# A nanobody against arsenate reductase

The starting design is a nanobody that lies against an alanine-rich, largely helical patch of arsenate reductase from Pseudomonadota, using all three complementarity-determining regions (CDRs) and part of its framework. Every structure and outcome here is a computed prediction, untested by experiment.

Target: MSVVLYHNPKCSTSRNALALLREQGVEPTVVEYLKTGWDRETLERLASRTGLGLSGLLRKKEADAKALLDAGADDEAILAAAIAQPILIERPIVETDKGAVIGRPVERVLEVL

Starting nanobody: QVQLQESGGGLVQPGGSLRLSCAASGYSLGPYLDNWVRQAPGEGREWVSGILSKTGDTYYADSVKGRFTIARDNVKNTLYLLMDSLKSDDTAVYYCARFEFDYATGTISIYWGQGTQVTVSS

Predicted complex (target, then binder):
Amino acid sequence: MSVVLYHNPKCSTSRNALALLREQGVEPTVVEYLKTGWDRETLERLASRTGLGLSGLLRKKEADAKALLDAGADDEAILAAAIAQPILIERPIVETDKGAVIGRPVERVLEVL
Amino acid sequence: QVQLQESGGGLVQPGGSLRLSCAASGYSLGPYLDNWVRQAPGEGREWVSGILSKTGDTYYADSVKGRFTIARDNVKNTLYLLMDSLKSDDTAVYYCARFEFDYATGTISIYWGQGTQVTVSS
């Protein structure tokens, strides 16, 4: 089973997700998305495989969500914003052959193992 | 702080063309997305198009794809929207907006122009 963790090492929940995967005997491929950035294909795949859509991948900061909604953002606007500023995408995300999940709360990562 | 001012709106017949301009003054310290957003009477705002400051990559809403072209003149610090094959559904106030991204705080700041009216009517 291939396992990818989209990771921010400065985020405690993201670090806890990595630790939880290792406790399950899984060594994930770690993608530090703040360094690599996002591309369209990855964001569209994660939006689909989480079942959340692009808007559902955004961090749950009320001010950021409200700003985008007030501007009338659709999927293309969200995509453009996330490519410009990768931190806008919620973390951690775990992707496996079974699907993808945002690990909040962190135990949700078990749903796709 | 950036300040934005639109111009170029007007009355045009269906099938016609129009070019909007948005003059920006001031500076953005980090990456930003320059956008056109429109609002028809009694409706919410609809994002139309965006262009990334860093790469120049362009993005379009499905409703305008193939008919509208966004462009930026970095020397003049001016954003353009070339609108072709205009339809009555394109009637709206058009705003330019800059989404600035603050990496240190992780926040988005949006700066808006005052808007320019586009009316498509025979």

Numbering runs sequentially along each chain and follows no antibody scheme. In CDR3, Phe99, Phe101 and Ile108 cover a nonpolar surface that includes target Leu68 and Leu88. Leu33 of CDR1, with Leu52 and Tyr59 of CDR2, meets the helix bearing target Ala80 and Ala84. In the framework, Trp47 forms a backbone hydrogen bond with target Gly72, while Arg45 and Trp112 rest on target Ala71.

Each trial makes replacements in the parent sequence, the best design up to that point, and is judged against it.

## CDR3 and the CDR2 flank

Trial 1 is Phe99Val + Tyr103His. Phe99 lies against target Leu68 and Ala71, and Tyr103 against target Gln85. The computed result is much weaker binding. The variant has no reliable placement on the target. Valine may be too short to fill the space of the phenyl ring, but either replacement could be responsible.

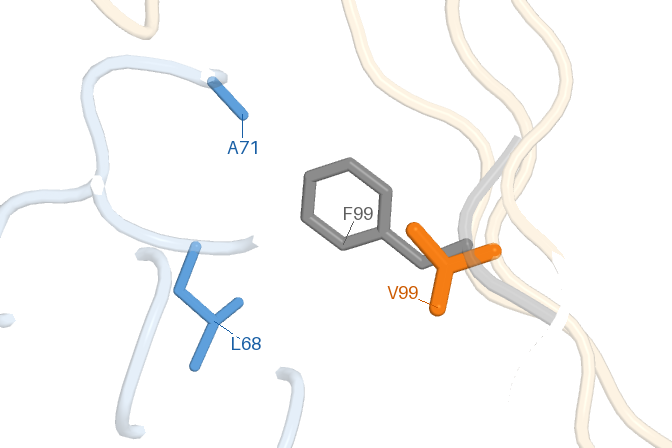
Phe99Val is overlaid on the parent pose near target Leu68 and Ala71, with the old side chain gray, the new one orange and target residues blue. Dashes in these pictures mark polar contacts in a single prediction; the text goes by what most predictions agree on, which may be fewer bonds.

Trial 2 is Tyr59Gln + Ile108Val. Tyr59 touches target Ala80 and Ile83. Ile108 nestles against target Asp64, Leu68 and Leu88, and its backbone hydrogen-bonds to that aspartate. The thing to know about this pair is that it is predicted to weaken the interaction greatly. No clear binding mode emerges, plausibly because both replacements remove nonpolar surface.

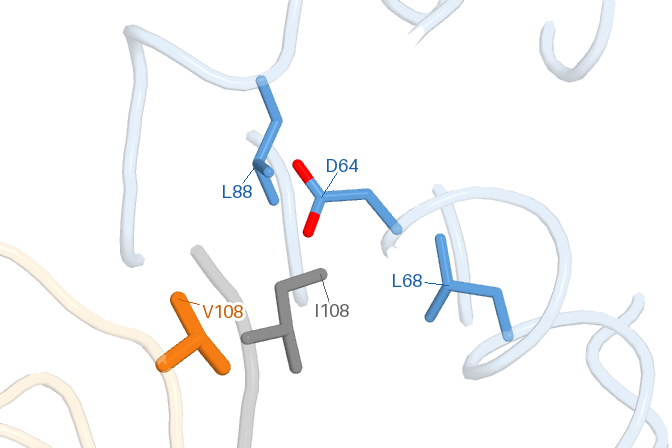
Ile108Val is overlaid on the parent pose beside target Asp64, Leu68 and Leu88.

Trial 3 is Ser109Thr, at a CDR3 position with no lasting target contact. The verdict is improved predicted binding, and Thr109 enters the parent sequence. Threonine makes no lasting contact either, although binder Tyr59 now reaches target Glu76. A β-branched residue may steady an extended backbone here, but the contacts do not establish a cause.

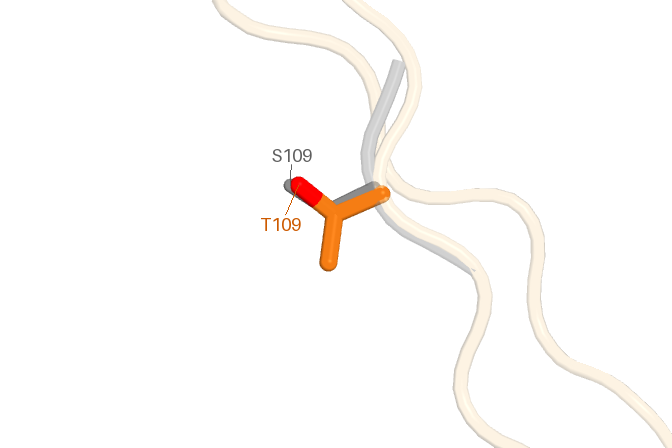
Ser109Thr is shown with no target residue near enough to draw.

## CDR1 and the CDR3 loop

Trial 4 is Leu33Phe + Asp102Ser. Leu33 rests on target Ala80, and the backbone of Asp102 hydrogen-bonds to target Gln85. Computation gives much weaker binding. Both contacts survive, so they leave the loss unexplained.

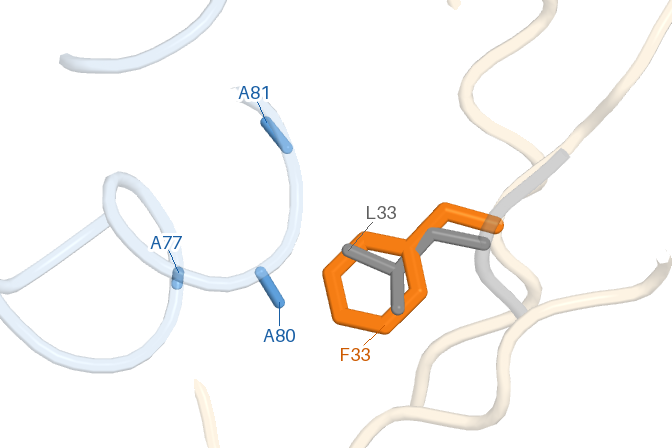
Leu33Phe is shown with target Ala77, Ala80 and Ala81.

Trial 5, Ile110Ala, shortens a CDR3 side chain that touches target Ala67. The point to note is that it leaves the predicted interaction about as strong as before, and the parent sequence keeps isoleucine. Ala110 only grazes the target. Binder Val37 and Trp47 gain contact with target Ala71, while Arg45, Tyr59 and Phe101 lose their contacts with target Ala71, Glu76 and Leu88, respectively. These gains and losses may cancel.

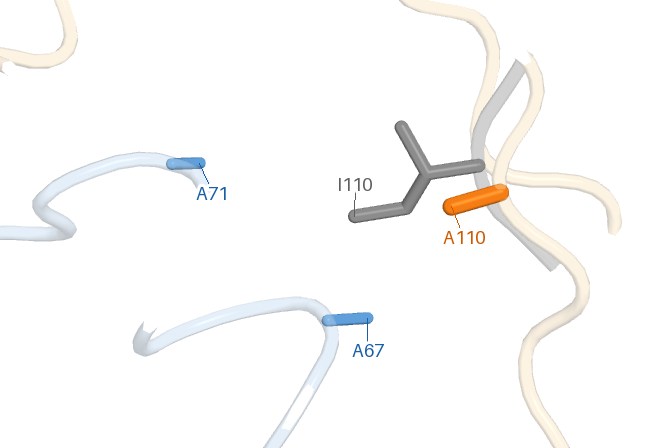
Ile110Ala is shown with target Ala67 and Ala71.

## The CDRs along the target helices

Trial 6 is Leu52Arg + Phe99Trp. Leu52 meets target Ala84, and Phe99 covers target Leu68 and Ala71. The verdict is sharply reduced predicted binding. The nanobody finds no dependable orientation. A charge beside alanine and a larger ring in a fitted space are both plausible causes.

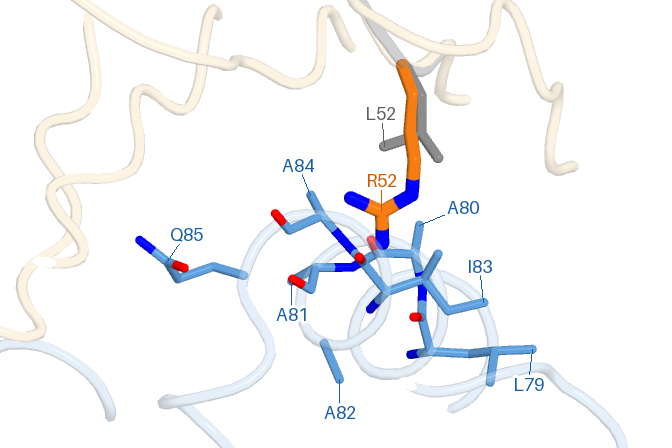
Leu52Arg is overlaid on the parent pose along target Leu79 through Gln85.

Trial 7 is Leu33Val + Tyr59Trp. Both original residues touch target Ala80, and Tyr59 also reaches target Glu76, Leu79 and Ile83. Binding is computed to be far weaker. The variant cannot be placed with confidence. Both new residues are hydrophobic, which suggests that shape matters as well as nonpolar character.

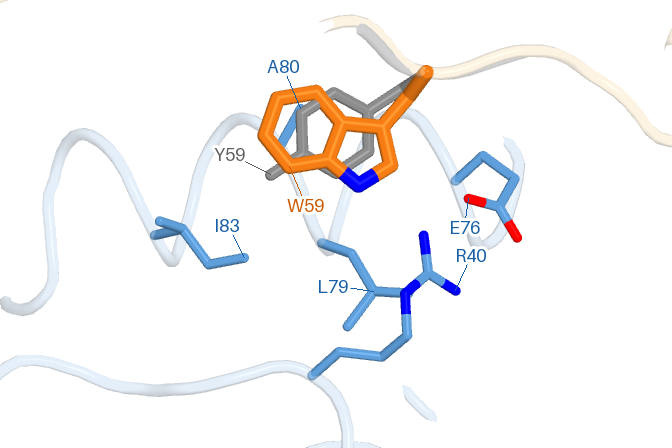
Tyr59Trp is shown with target Arg40, Glu76, Leu79, Ala80 and Ile83.

Trial 8, Asp102Thr, changes a residue whose backbone hydrogen-bonds to target Gln85. In the prediction, this replacement leaves the strength of the interaction essentially alone, and it is not retained. Thr102 merely brushes the glutamine, so neither the negative charge nor that hydrogen bond appears essential.

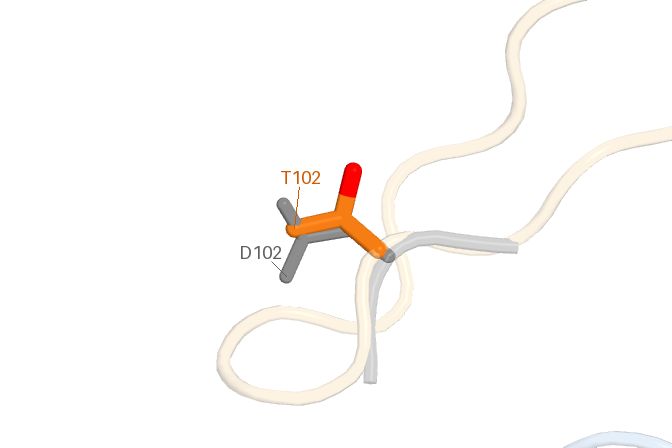
Asp102Thr is shown with no target residue close enough to include.

Trial 9 is Leu52Asn + Ile108Val. Leu52 lies on target Ala84, and Ile108 among target Asp64, Leu68 and Leu88. The modelled verdict is greatly reduced binding. No convincing complex forms. Ile108Val is shared with trial 2, which casts suspicion on the shorter side chain, although neither trial isolates it.

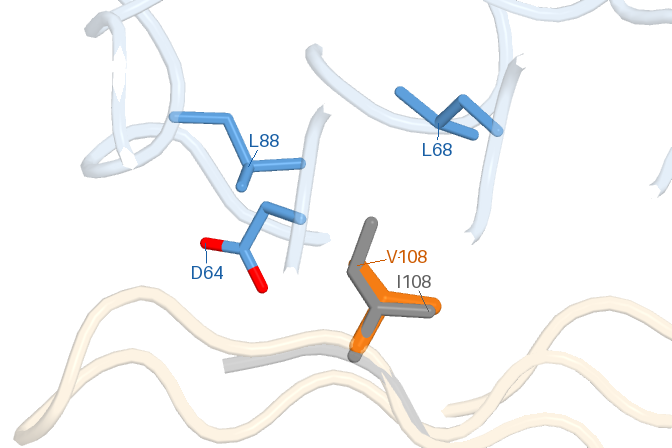
Ile108Val is superimposed on the parent pose with target Asp64, Leu68 and Leu88.

Trial 10 is Leu33Phe + Thr105Leu. Leu33 contacts target Ala80, while the backbone of Thr105 in CDR3 hydrogen-bonds to target Lys61. The calculation gives much weaker binding. The hydrogen bond persists and Phe33 spreads onto target Ala77, but binder Tyr59 loses target Glu76. Taken with trial 4, this hints that a ring fits poorly at position 33, even when it touches more of the target.

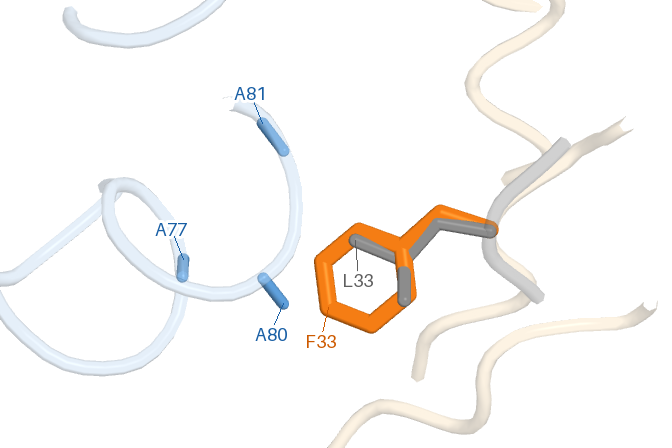
Leu33Phe appears beside target Ala77, Ala80 and Ala81.

Trial 11 is Ile108Arg, at the position between target Asp64, Leu68 and Leu88. The thing to know is that it severely weakens the predicted interaction. The bound arrangement becomes uncertain. Arginine could in principle pair with the aspartate, but burying a long, charged side chain against the leucines probably costs more than such a pairing returns.

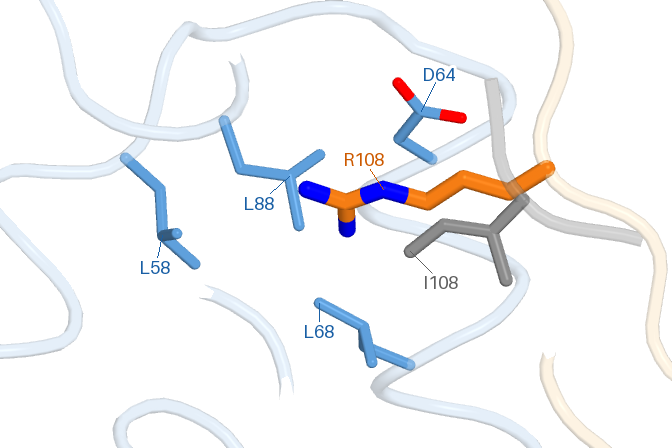
Ile108Arg is overlaid on the parent pose among target Leu58, Asp64, Leu68 and Leu88.

## The surface from target Ala67 to Gln85

Trial 12 is Pro31Asn + Tyr103Lys. Pro31 in CDR1 only grazes target Ala84, and Tyr103 now has similarly light contact with target Gln85. The verdict is improved predicted binding, and both replacements join the parent sequence.

Asn31 hydrogen-bonds to the backbone of target Ala84, while Lys103 stays peripheral. The backbone of binder Thr107 gains a hydrogen bond to target Gln85, although Leu52, Tyr59 and Phe101 release target Ala84, Glu76 and Leu88, respectively. Unlike proline, asparagine can donate a hydrogen bond, which offers a likely explanation, but the gain belongs to the pair.

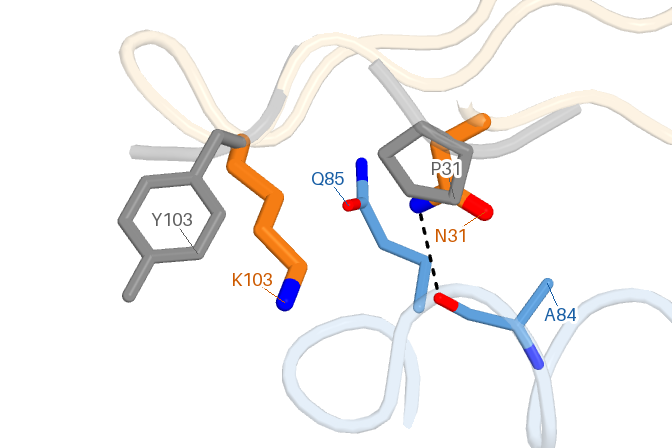
Pro31Asn + Tyr103Lys is shown with target Ala84 and Gln85.

Trial 13, Phe101Val, replaces the ring lying across target Ala81, Ala84 and Gln85. Computed binding is far weaker. The nanobody has no well-defined position on the target. Small alanine side chains leave a shallow surface that a broad ring can cover and valine probably cannot.

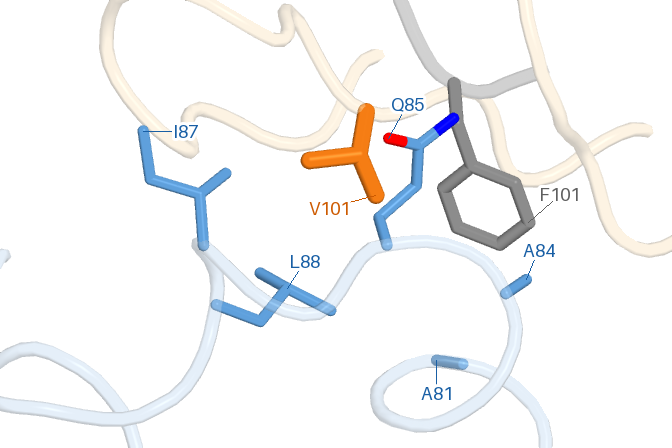
Phe101Val is shown with target Ala81, Ala84, Gln85, Ile87 and Leu88.

Trial 14 is Leu33Met + Ile110Leu, at positions touching target Ala80 and Ala67, respectively. What matters is that this pair is expected to weaken the interaction greatly. Each new residue keeps the same partner, so the contacts offer no explanation. The earlier tolerance of alanine at 110 points tentatively toward Met33.

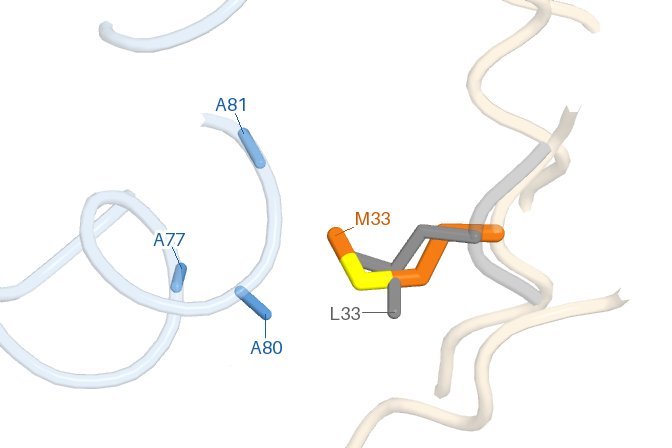
Leu33Met is shown with target Ala77, Ala80 and Ala81.

Trial 15 is Tyr59Asn + Phe101His. Tyr59 rests on target Ala80, and Phe101 on target Ala81, Ala84 and Gln85. The verdict is much reduced binding in the model. No trustworthy placement results, perhaps because more polar side chains make poor partners for alanine methyl groups.

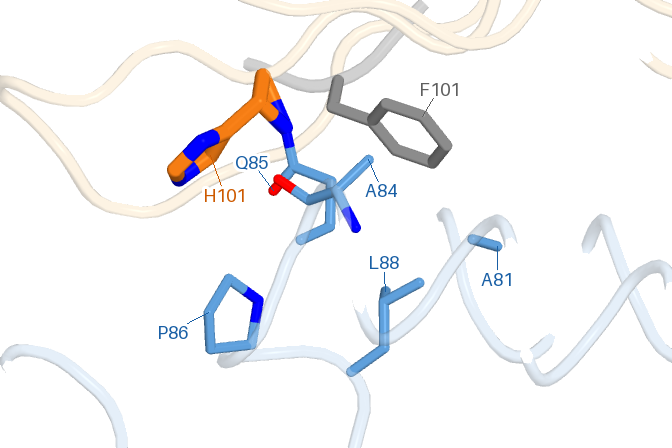
Phe101His is shown with target Ala81, Ala84, Gln85, Pro86 and Leu88.

Trial 16, Tyr59Arg, changes only the CDR2 ring over target Ala80. The computed outcome is far weaker binding. The geometry of the complex is left unresolved. Target Glu76 offers an opposite charge nearby, but target Arg40 could repel, and arginine probably cannot reproduce the packing of tyrosine.

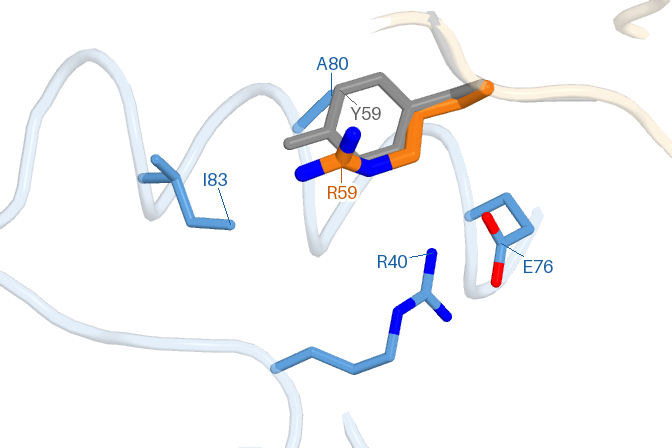
Tyr59Arg is overlaid on the parent pose near target Arg40, Glu76, Ala80 and Ile83.

Trial 17 makes Phe101His alone, at the ring covering target Ala81, Ala84 and Gln85. The point to note is that it greatly weakens the predicted interaction. The nanobody shifts, and His101 meets target Ile87 instead. Binder Arg45 and Trp47 lose target Ala71 and Asp74, respectively, and Asp102 loses its hydrogen bond to target Gln85. Together with the valine result, this suggests that position 101 needs both size and hydrophobicity to hold the interface in register.

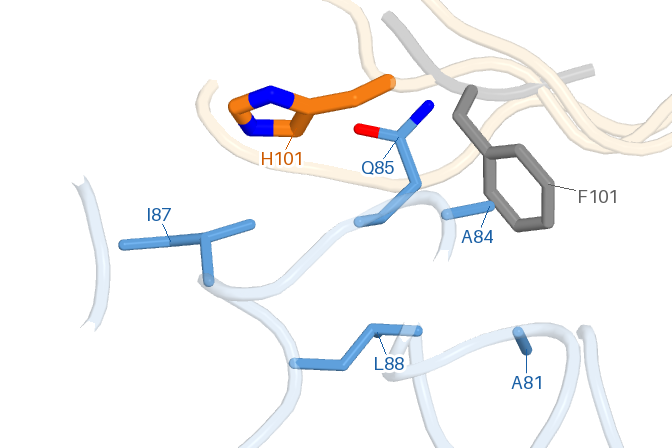
Phe101His appears with target Ala81, Ala84, Gln85, Ile87 and Leu88.

Trial 18 is Gly30Asp + Ile110Ala. Gly30 in CDR1 has no persistent target contact, and Ile110 leans on target Ala67. The verdict is improved predicted binding, and both replacements are kept.

Asp30 makes no persistent contact, and Ala110 scarcely reaches the target. As in trial 5, binder Val37 and Trp47 settle on target Ala71 in place of Arg45, with Trp47 adding a backbone hydrogen bond. Binder Phe99 and Ile108 lose target Leu68. The smaller residue at 110 may let the framework approach, but it was neutral alone in an earlier parent sequence, so the gain may depend on Asp30 or on the replacements from trial 12.

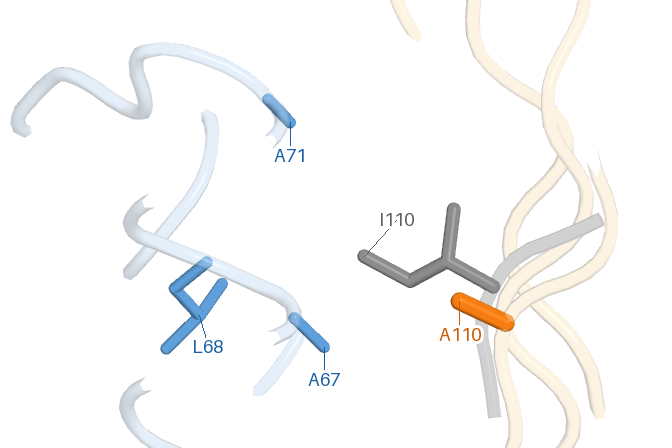
Ile110Ala is shown with target Ala67, Leu68 and Ala71.

## The whole interface

The best design carries Gly30Asp + Pro31Asn + Tyr103Lys + Ser109Thr + Ile110Ala. Its interface is modelled with confidence, and its predicted binding is far better than that of the starting design.

Final nanobody: QVQLQESGGGLVQPGGSLRLSCAASGYSLDNYLDNWVRQAPGEGREWVSGILSKTGDTYYADSVKGRFTIARDNVKNTLYLLMDSLKSDDTAVYYCARFEFDKATGTITAYWGQGTQVTVSS

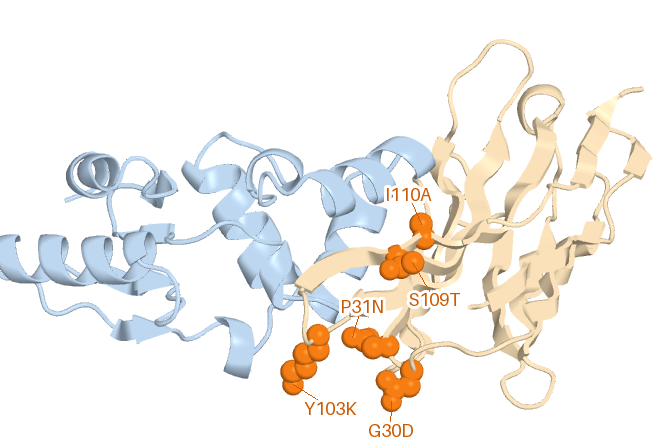
The final complex shows the target in pale blue and the nanobody in pale orange, with side chains that differ from the start as orange spheres.

The predictions favor a closely fitted nonpolar center. Single replacements give the clearest support to binder Phe101 over target Ala81, Ala84 and Gln85, to Ile108 against target Asp64 and Leu88, and to Tyr59 on target Ala80. Binder Leu33, Leu52 and Phe99 also seem worth keeping, although that evidence comes only from paired replacements.

Around this center, the favored design hydrogen-bonds to the target backbone, through Asn31 to target Ala84, Arg45 to target Asp70, and Trp47 to target Ala71 and Gly72. Binder Val37 and Trp112 complete the packing around target Ala71. There is room for change at the binder's margins, with polar or charged residues at 30, 102 and 103, threonine at 109 and a small side chain at 110. The predictions argue against arginine at 59 or 108, a smaller or more polar residue at 101, and the assumption that one hydrophobic side chain can stand in for another on this shallow surface.